# Mutating a minibinder against a mycobacterial Type VII secretion target

The target is a Type VII secretion target protein from Mycobacteriaceae.

Target sequence: MANELHCDLERLPQHAAEHRDLAAQWLDWPGGAEAFLAAFRRTHGVVAEPVAQALEALQAARIQLATDHAEMHHSVGDAIQASFEGFRLTETSNQHKLSAPVQEL

Starting binder: SSEELSRLFARAVRVALRGDEEALREAKEALRRFLDENGYSPEFAEPVDFFFDQLEEFIRRSQ

Modelled complex:
Amino acid sequence: MANELHCDLERLPQHAAEHRDLAAQWLDWPGGAEAFLAAFRRTHGVVAEPVAQALEALQAARIQLATDHAEMHHSVGDAIQASFEGFRLTETSNQHKLSAPVQEL
Amino acid sequence: SSEELSRLFARAVRVALRGDEEALREAKEALRRFLDENGYSPEFAEPVDFFFDQLEEFIRRSQ
């Protein structure tokens, strides 16, 4: 039981890091659109302009969705990290209570 | 007609932003019908198909 709790606790920083990595992946997702749209406009003429404008509007929404998901993952990661640090501080406090010297004055 | 084409593309974006897959299918059919009725070259099908592929990916990512 104690070993299982210790193993689960030790995984919390890894889980927090996984959420930070997912946030970074979301922020990468909208990348490259500006170069694509420039090339798309150069090669497709008049029909391309309505499509390009619609893709620009979609790009703004993709960035917002990516930002929203990244913020969620950062918040979850922060909560996991805070839980880990709270447990660690409780363990440190318990150790100090058991081994702290007694003041005589 | 260019103005109506722009409105049809804008409609498709709006329904995709709402995550409404059924409305997106309807918007796709309305745009295809407009292009056919107004004699647009079949060469324009590729840009339109790419556009709807991007909208469908957005919906998948937003679920």

Every structure and binding outcome here is a computer prediction, not a laboratory measurement.

## 1. E57Y and R61E

Both mutations lie in the binder's third helix, where Glu57 grazes target Trp29 and Arg61 lies against target Trp26 and Trp29. Predicted affinity falls sharply, and the variant has no reliable pose. Arginine often sits well on tryptophan rings, and a shorter, negative glutamate may be a poor substitute, though E57Y could equally be responsible.

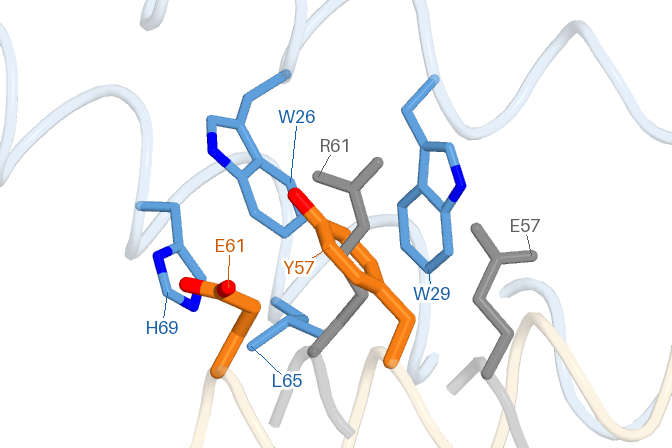
R61E and E57Y near target Trp26, Trp29, Leu65 and His69, with old side chains gray, new ones orange and target residues blue. Throughout, dashed lines are the polar contacts of just the one model drawn; a bond that most other predictions lack is treated as absent in the text.

## 2. F44Y and F58K

The starting design remains the template, the best so far. In its third helix, Phe44 touches target Val47, while Phe58 nestles among target Leu58, Ala61, Arg62 and Leu65. Predicted binding is much weaker, with no dependable placement. Lysine would bring a charge into a largely greasy patch beside an arginine, a plausible liability.

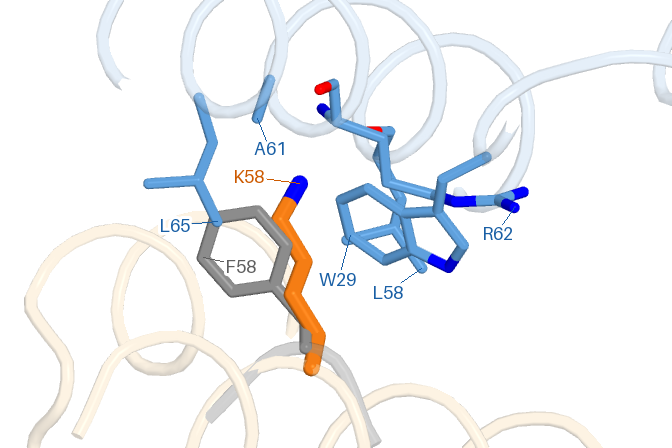
F58K overlaid on the template's pose, near target Leu58, Ala61, Arg62 and Leu65.

## 3. F44E and F50Y

This variant replaces Phe44, the partner of target Val47, and Phe50, which meets target Phe36 and Leu55 from the same helix. Predicted affinity decreases. Tyr50 retains both neighbors, but Glu44 makes no lasting contact, so the lost nonpolar packing at 44 is the likelier cause.

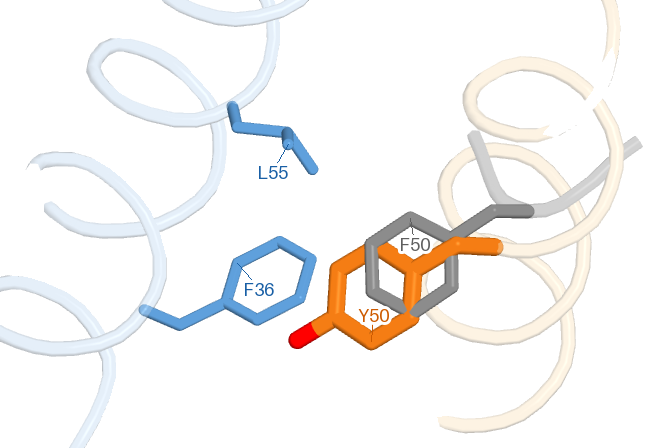
F50Y beside target Phe36 and Leu55.

## 4. F9I and F58I

Phe9, in the first helix, covers target Pro50, Val51 and Ala54, and Phe58 occupies the patch around target Leu58 and Leu65. With isoleucine at both positions, predicted binding is weaker.

The binder shifts: Ile9 meets target Ala54 and Leu58, and Ile58 moves toward target Trp26, Trp29 and His69. Binder Phe44 loses target Val47, and binder Phe50 loses target Phe36. The two rings may help hold the original alignment.

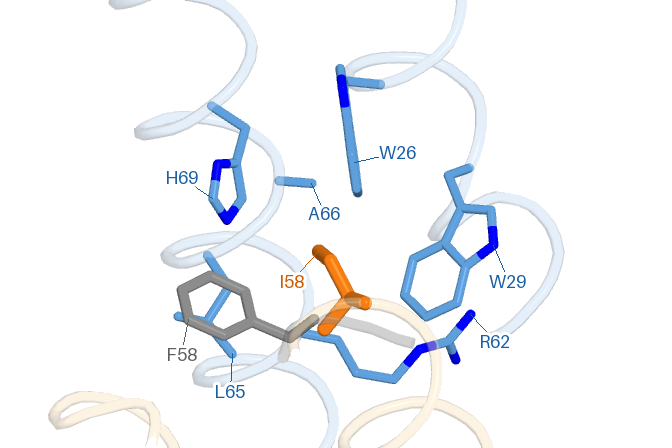
F58I near target Trp26, Trp29, Leu65 and His69, with the old binder overlaid on the new pose.

## 5. F44Y and F58W

Here Phe44, on target Val47, gains a hydroxyl, and Phe58, between target Leu58 and Leu65, gains a larger ring system. Predicted affinity drops steeply, and no convincing pose emerges. Aromatic character alone seems insufficient, perhaps because one or both sites have little spare room.

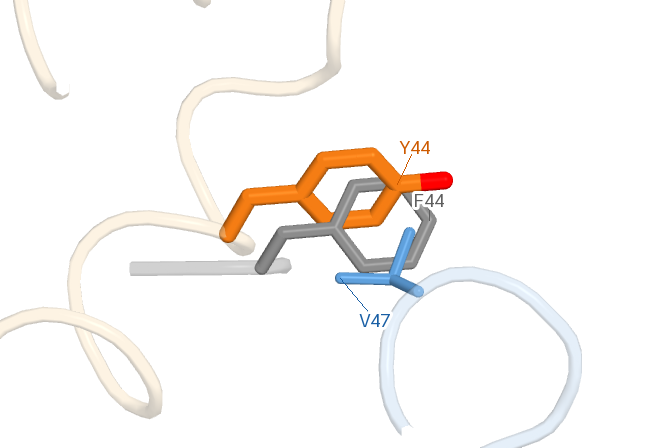
F44Y overlaid on the template's pose, beside target Val47.

## 6. F50Y and F58K

Two earlier mutations are combined, affecting Phe50's contact with target Phe36 and Leu55 and Phe58's with the patch around target Leu65. Predicted binding is far weaker, and the placement is uncertain. Since Tyr50 kept its contacts in variant 3, suspicion falls mainly on the lysine.

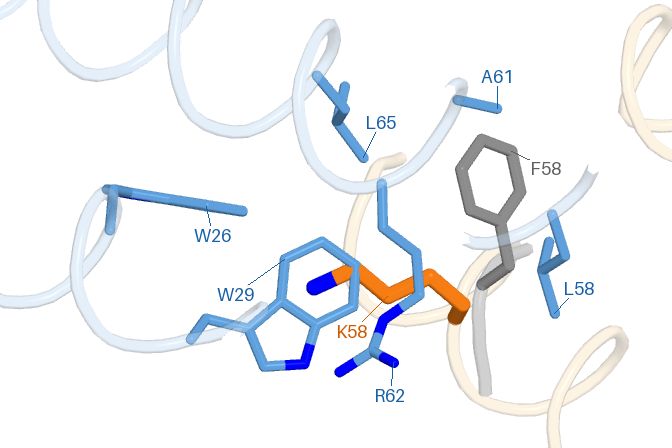
F58K overlaid on the template's pose, near target Trp26, Trp29, Leu58 and Leu65.

## 7. F51M and E57L

Phe51, midway along the third helix, rests on target Ala54 and Leu55, while Glu57 brushes target Trp29. The result is a large decrease in predicted affinity, without a trustworthy pose. Flexible methionine may fill the space less well than a ring, or leucine may suit position 57 poorly.

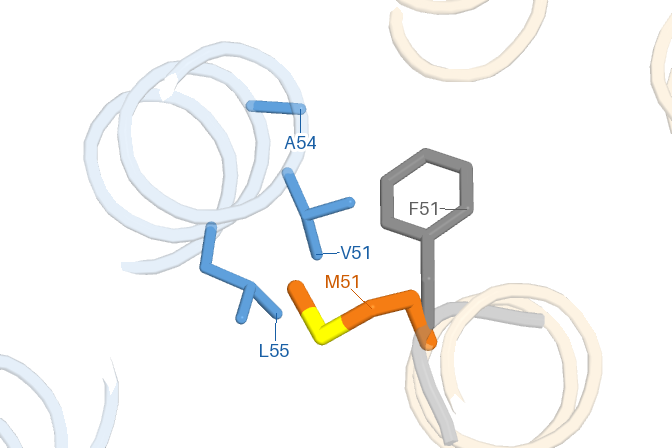
F51M overlaid on the template's pose, beside target Val51, Ala54 and Leu55.

## 8. V13I and L55H

Val13 in the first helix touches target Ala54, and Leu55 in the third touches target Leu58. Predicted affinity falls a long way, and the binder finds no settled position. Polar histidine disrupting a leucine pairing is a reasonable guess, although V13I is not tested separately.

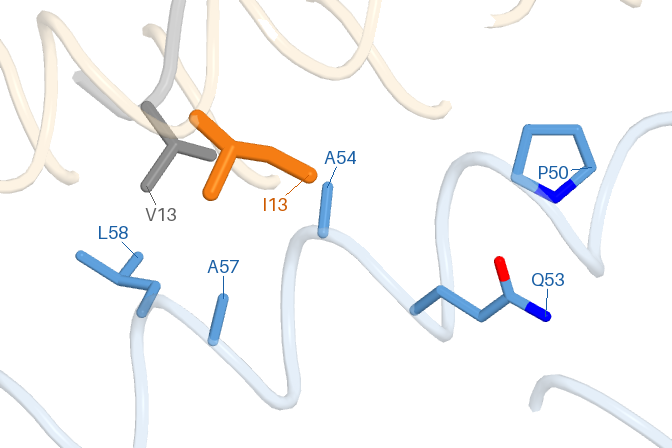
V13I overlaid on the template's pose, near target Ala54, Ala57 and Leu58.

## 9. S2N and P47A

Ser2, at the start of the binder, has no consistent target contact. Pro47, early in the third helix, sits against target Phe40 and His44. Predicted affinity rises sharply, and this variant becomes the template.

Asn2 also stays clear of the target, and Ala47 keeps only target Phe40. Nearby, binder Phe44 now reaches target Phe40, His44 and Val51 as well as Val47, and binder Glu57 hydrogen-bonds to target Trp29. Alanine restores a backbone hydrogen bond donor that proline lacks, so the helix may settle better, though a contribution from S2N cannot be excluded.

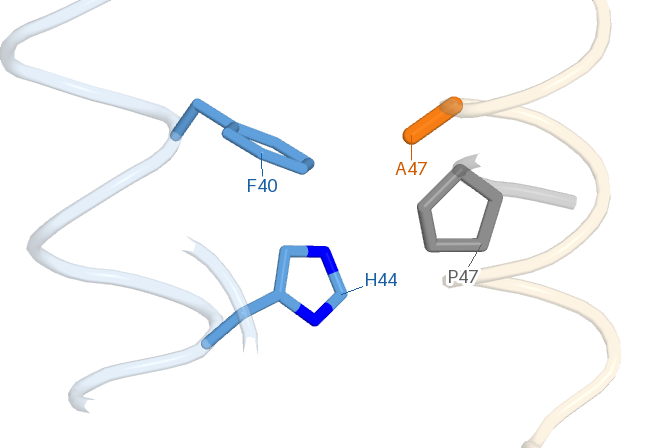
P47A beside target Phe40 and His44.

## 10. S6L and E57L

In the new template, Ser6 of the first helix skims target Pro50, and Glu57 both packs against and hydrogen-bonds to target Trp29. Predicted binding is much weaker, with no reliable pose. Leucine cannot make that hydrogen bond, and the added bulk at 6 may also interfere.

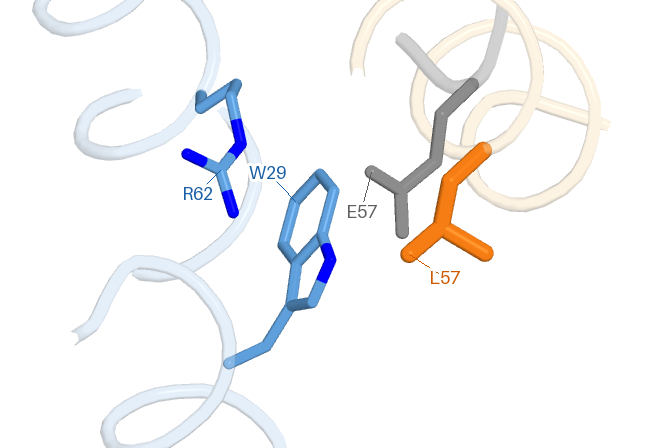
E57L near target Trp29 and Arg62.

## 11. F44W and F58L

Phe44 is surrounded by target Phe40, His44, Val47 and Val51, and Phe58 by target Leu58, Ala61, Arg62 and Leu65. Enlarging one and shrinking the other decreases predicted affinity greatly, leaving the placement unresolved. Both replacements are hydrophobic, which suggests that shape matters at one or both sites.

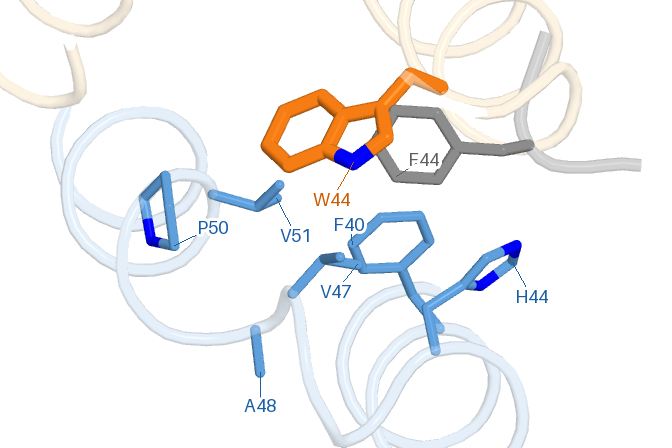
F44W among target Phe40, His44, Val47 and Val51.

## 12. E57Y and R61F

Aromatic rings replace Glu57, hydrogen-bonded to target Trp29, and Arg61, which lies on target Trp26 and Trp29. Predicted affinity falls heavily.

Phe61 keeps both tryptophans and adds target Leu65 and a backbone hydrogen bond with target His69, but Tyr57 hardly reaches target Trp29. Losing the glutamate's interaction may outweigh the new contacts.

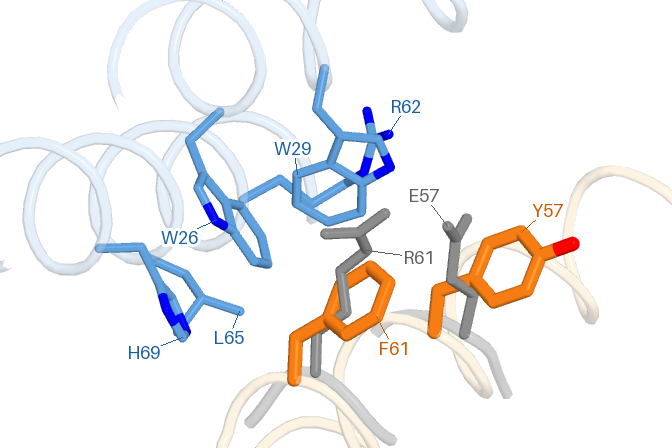
R61F and E57Y near target Trp26, Trp29, Arg62, Leu65 and His69.

## 13. L5A and Q54L

Leu5 in the first helix leans on target Pro50, while Gln54 in the third lightly touches target Leu58 and Arg62. Predicted binding is far weaker, and no clear pose results. Alanine offers the proline less cover, and leucine removes a polar group beside the arginine; either could matter.

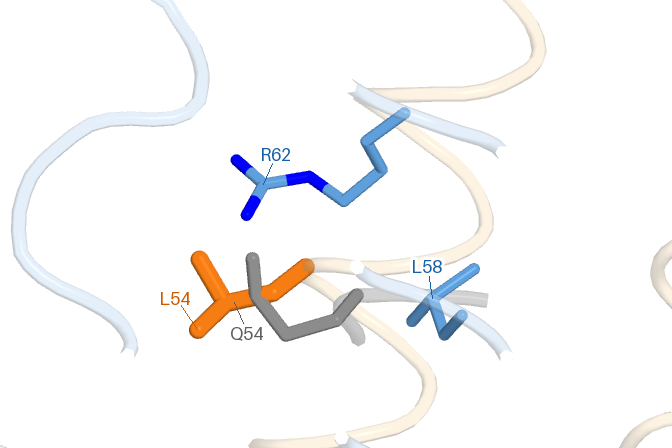
Q54L overlaid on the template's pose, near target Leu58 and Arg62.

## 14. F9W and L55M

Phe9 spans target Pro50, Val51 and Ala54, and binder Leu55 meets target Leu58. Predicted affinity decreases sharply. Met55 preserves its contact, but Trp9 settles on target Val51 and Leu55, and binder Phe51 loses target Ala54. The larger ring may be crowding its neighbor.

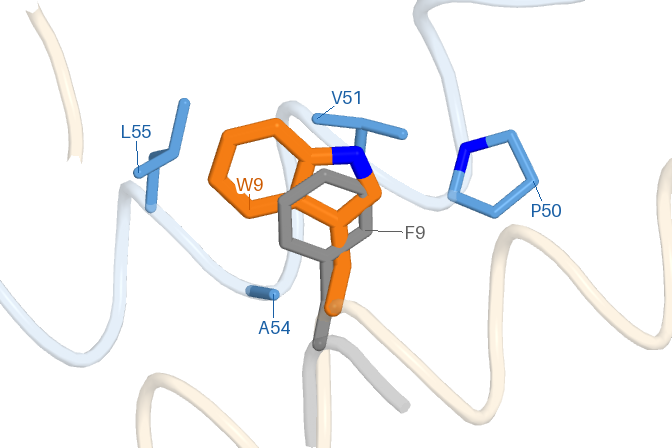
F9W near target Pro50, Val51, Ala54 and Leu55.

## 15. V13W and E43S

Val13 touches target Ala54, and Glu43, near the start of the third helix, only grazes target His44. Predicted affinity increases, so both mutations join the template.

Trp13 stretches to target Leu58 and Ala61, and Ser43 hydrogen-bonds to target His44. Binder Ala47, Phe50 and Phe51 pick up target Phe36, Ala33 and Leu58 respectively, while binder Phe9 gives up target Pro50. Wider nonpolar coverage and the new hydrogen bond could both contribute.

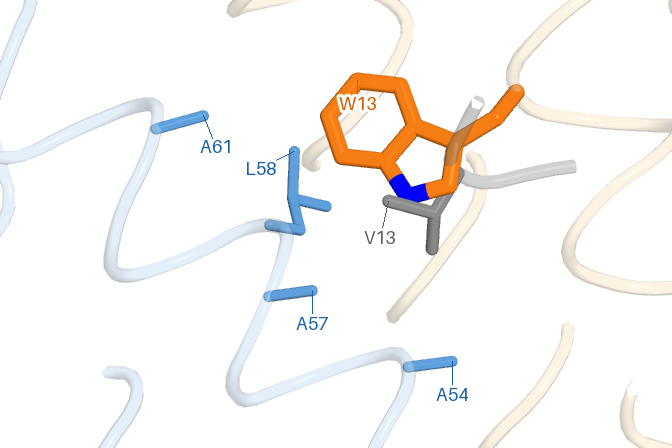
V13W near target Ala54, Ala57, Leu58 and Ala61.

## 16. F9L and R61V

Phe9 now sits on target Val51 and Ala54, and Arg61 still lies against target Trp26 and Trp29. Predicted affinity is essentially unchanged, and the template is retained.

Leu9 contacts target Pro50 and Val51, while Val61 keeps both tryptophans and adds target Leu65. Unless opposing effects cancel, neither the ring at 9 nor the charge at 61 appears essential.

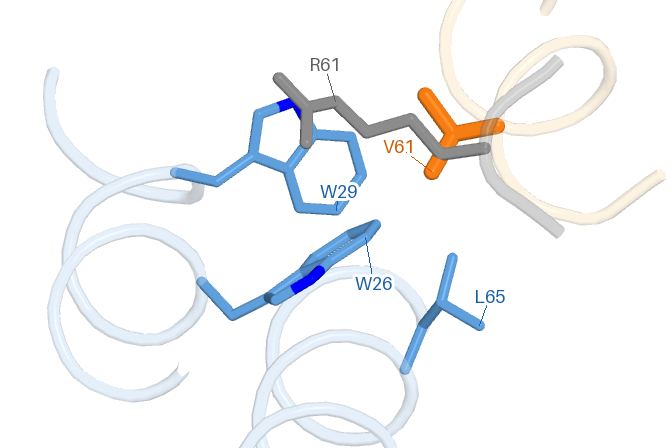
R61V beside target Trp26, Trp29 and Leu65.

## 17. F44D and E57S

Phe44 contacts target Phe40, His44, Val47, Ala48 and Val51. Glu57 now has a salt bridge to target Arg62 alongside its hydrogen bond to target Trp29. Predicted binding becomes much weaker. Asp44 merely brushes target His44 and Ala48, and Ser57 scarcely meets target Trp29, so lost packing and lost polar bonds probably both count.

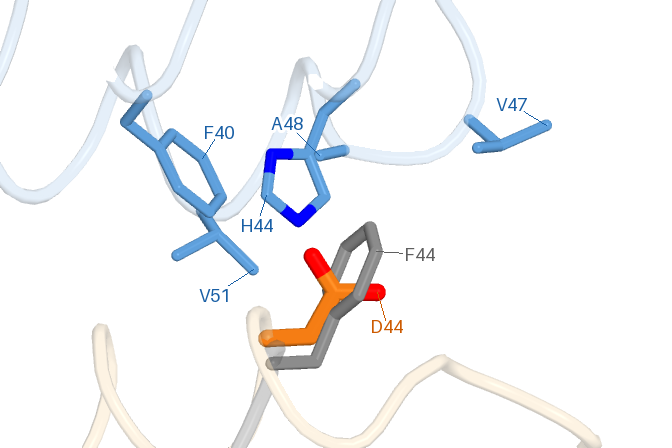
F44D among target Phe40, His44, Val47, Ala48 and Val51.

## 18. A47F and F58K

Ala47 tucks against target Phe36 and Phe40, and Phe58 fills its usual patch by target Leu58 and Leu65. Predicted affinity plunges, with no credible pose. A ring may be too large for position 47, but F58K accompanies large losses in variants 2 and 6 and could explain this one alone.

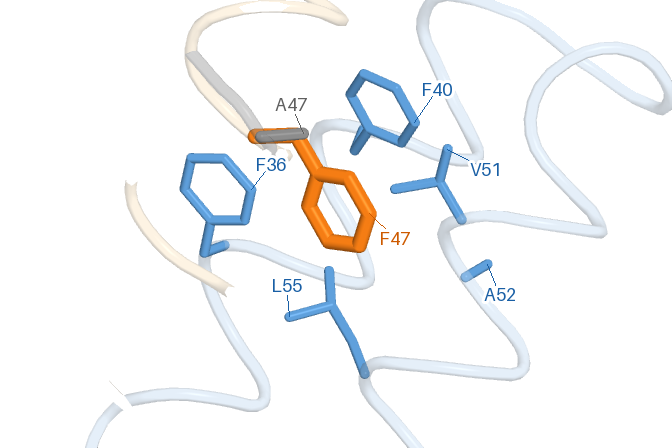
A47F overlaid on the template's pose, near target Phe36, Phe40, Val51 and Leu55.

## 19. L5N and F44Y

Leu5 rests on target Pro50, and Phe44 sits in the cluster around target Phe40 and Val47. There is a steep fall in predicted affinity.

Asn5 still touches the proline. Tyr44 hydrogen-bonds to the backbone of target Val47 but loses target His44 and Ala48, and binder Glu57's salt bridge disappears. The hydroxyl may displace the helix, while asparagine is likely a poorer partner for proline.

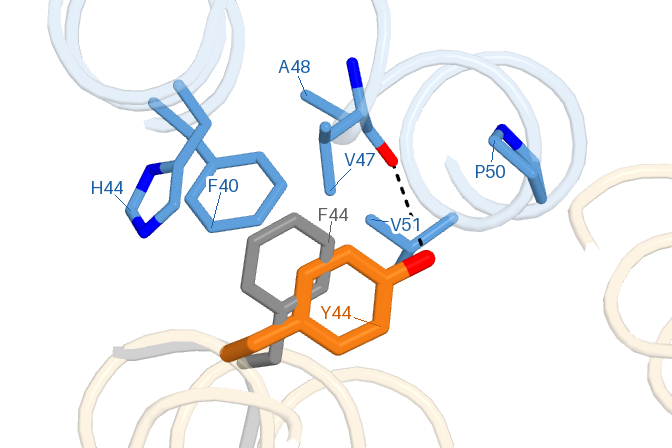
F44Y among target Phe40, His44, Val47, Ala48 and Val51.

## What the predictions favor

The best design is variant 15, carrying S2N, V13W, E43S and P47A. Its modelled interface is confident, and its predicted binding is much stronger than the starting binder's.

Final binder: SNEELSRLFARAWRVALRGDEEALREAKEALRRFLDENGYSPSFAEAVDFFFDQLEEFIRRSQ

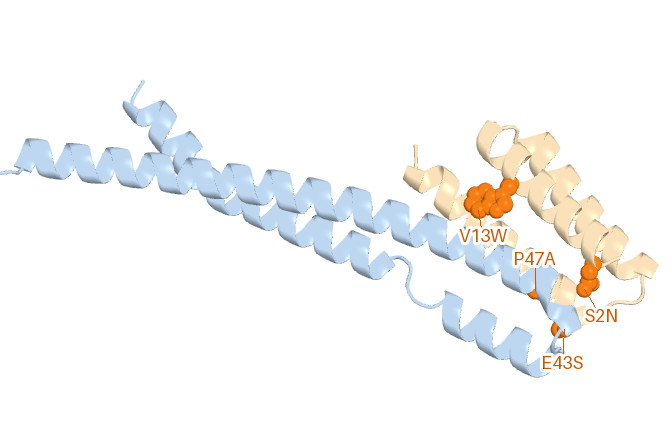
The final complex, with the target pale blue, the binder pale orange and mutated side chains as orange spheres.

The predictions favor a mostly nonpolar face on the binder's third helix. Phe44 fits around target Phe40 and Val47, and Phe58 between target Leu58 and Leu65. Every variant replacing either has weaker predicted binding, though all carry a second mutation. Between them, small Ala47 sits against target Phe36 and Phe40, and Phe50, Phe51 and Leu55 extend the greasy surface. From the first helix, Leu5 covers target Pro50 and a large Trp13 reaches target Leu58 and Ala61.

Polar side chains suit specific partners: binder Ser43 with target His44, Gln54 with target Arg62, and Glu57 with target Trp29 and Arg62. Binder positions 9 and 61 look more forgiving, accepting leucine and valine together.

The modelled results argue against proline at binder position 47, charge or extra bulk at 44 and 58, tryptophan at 9, and giving up the glutamate at 57.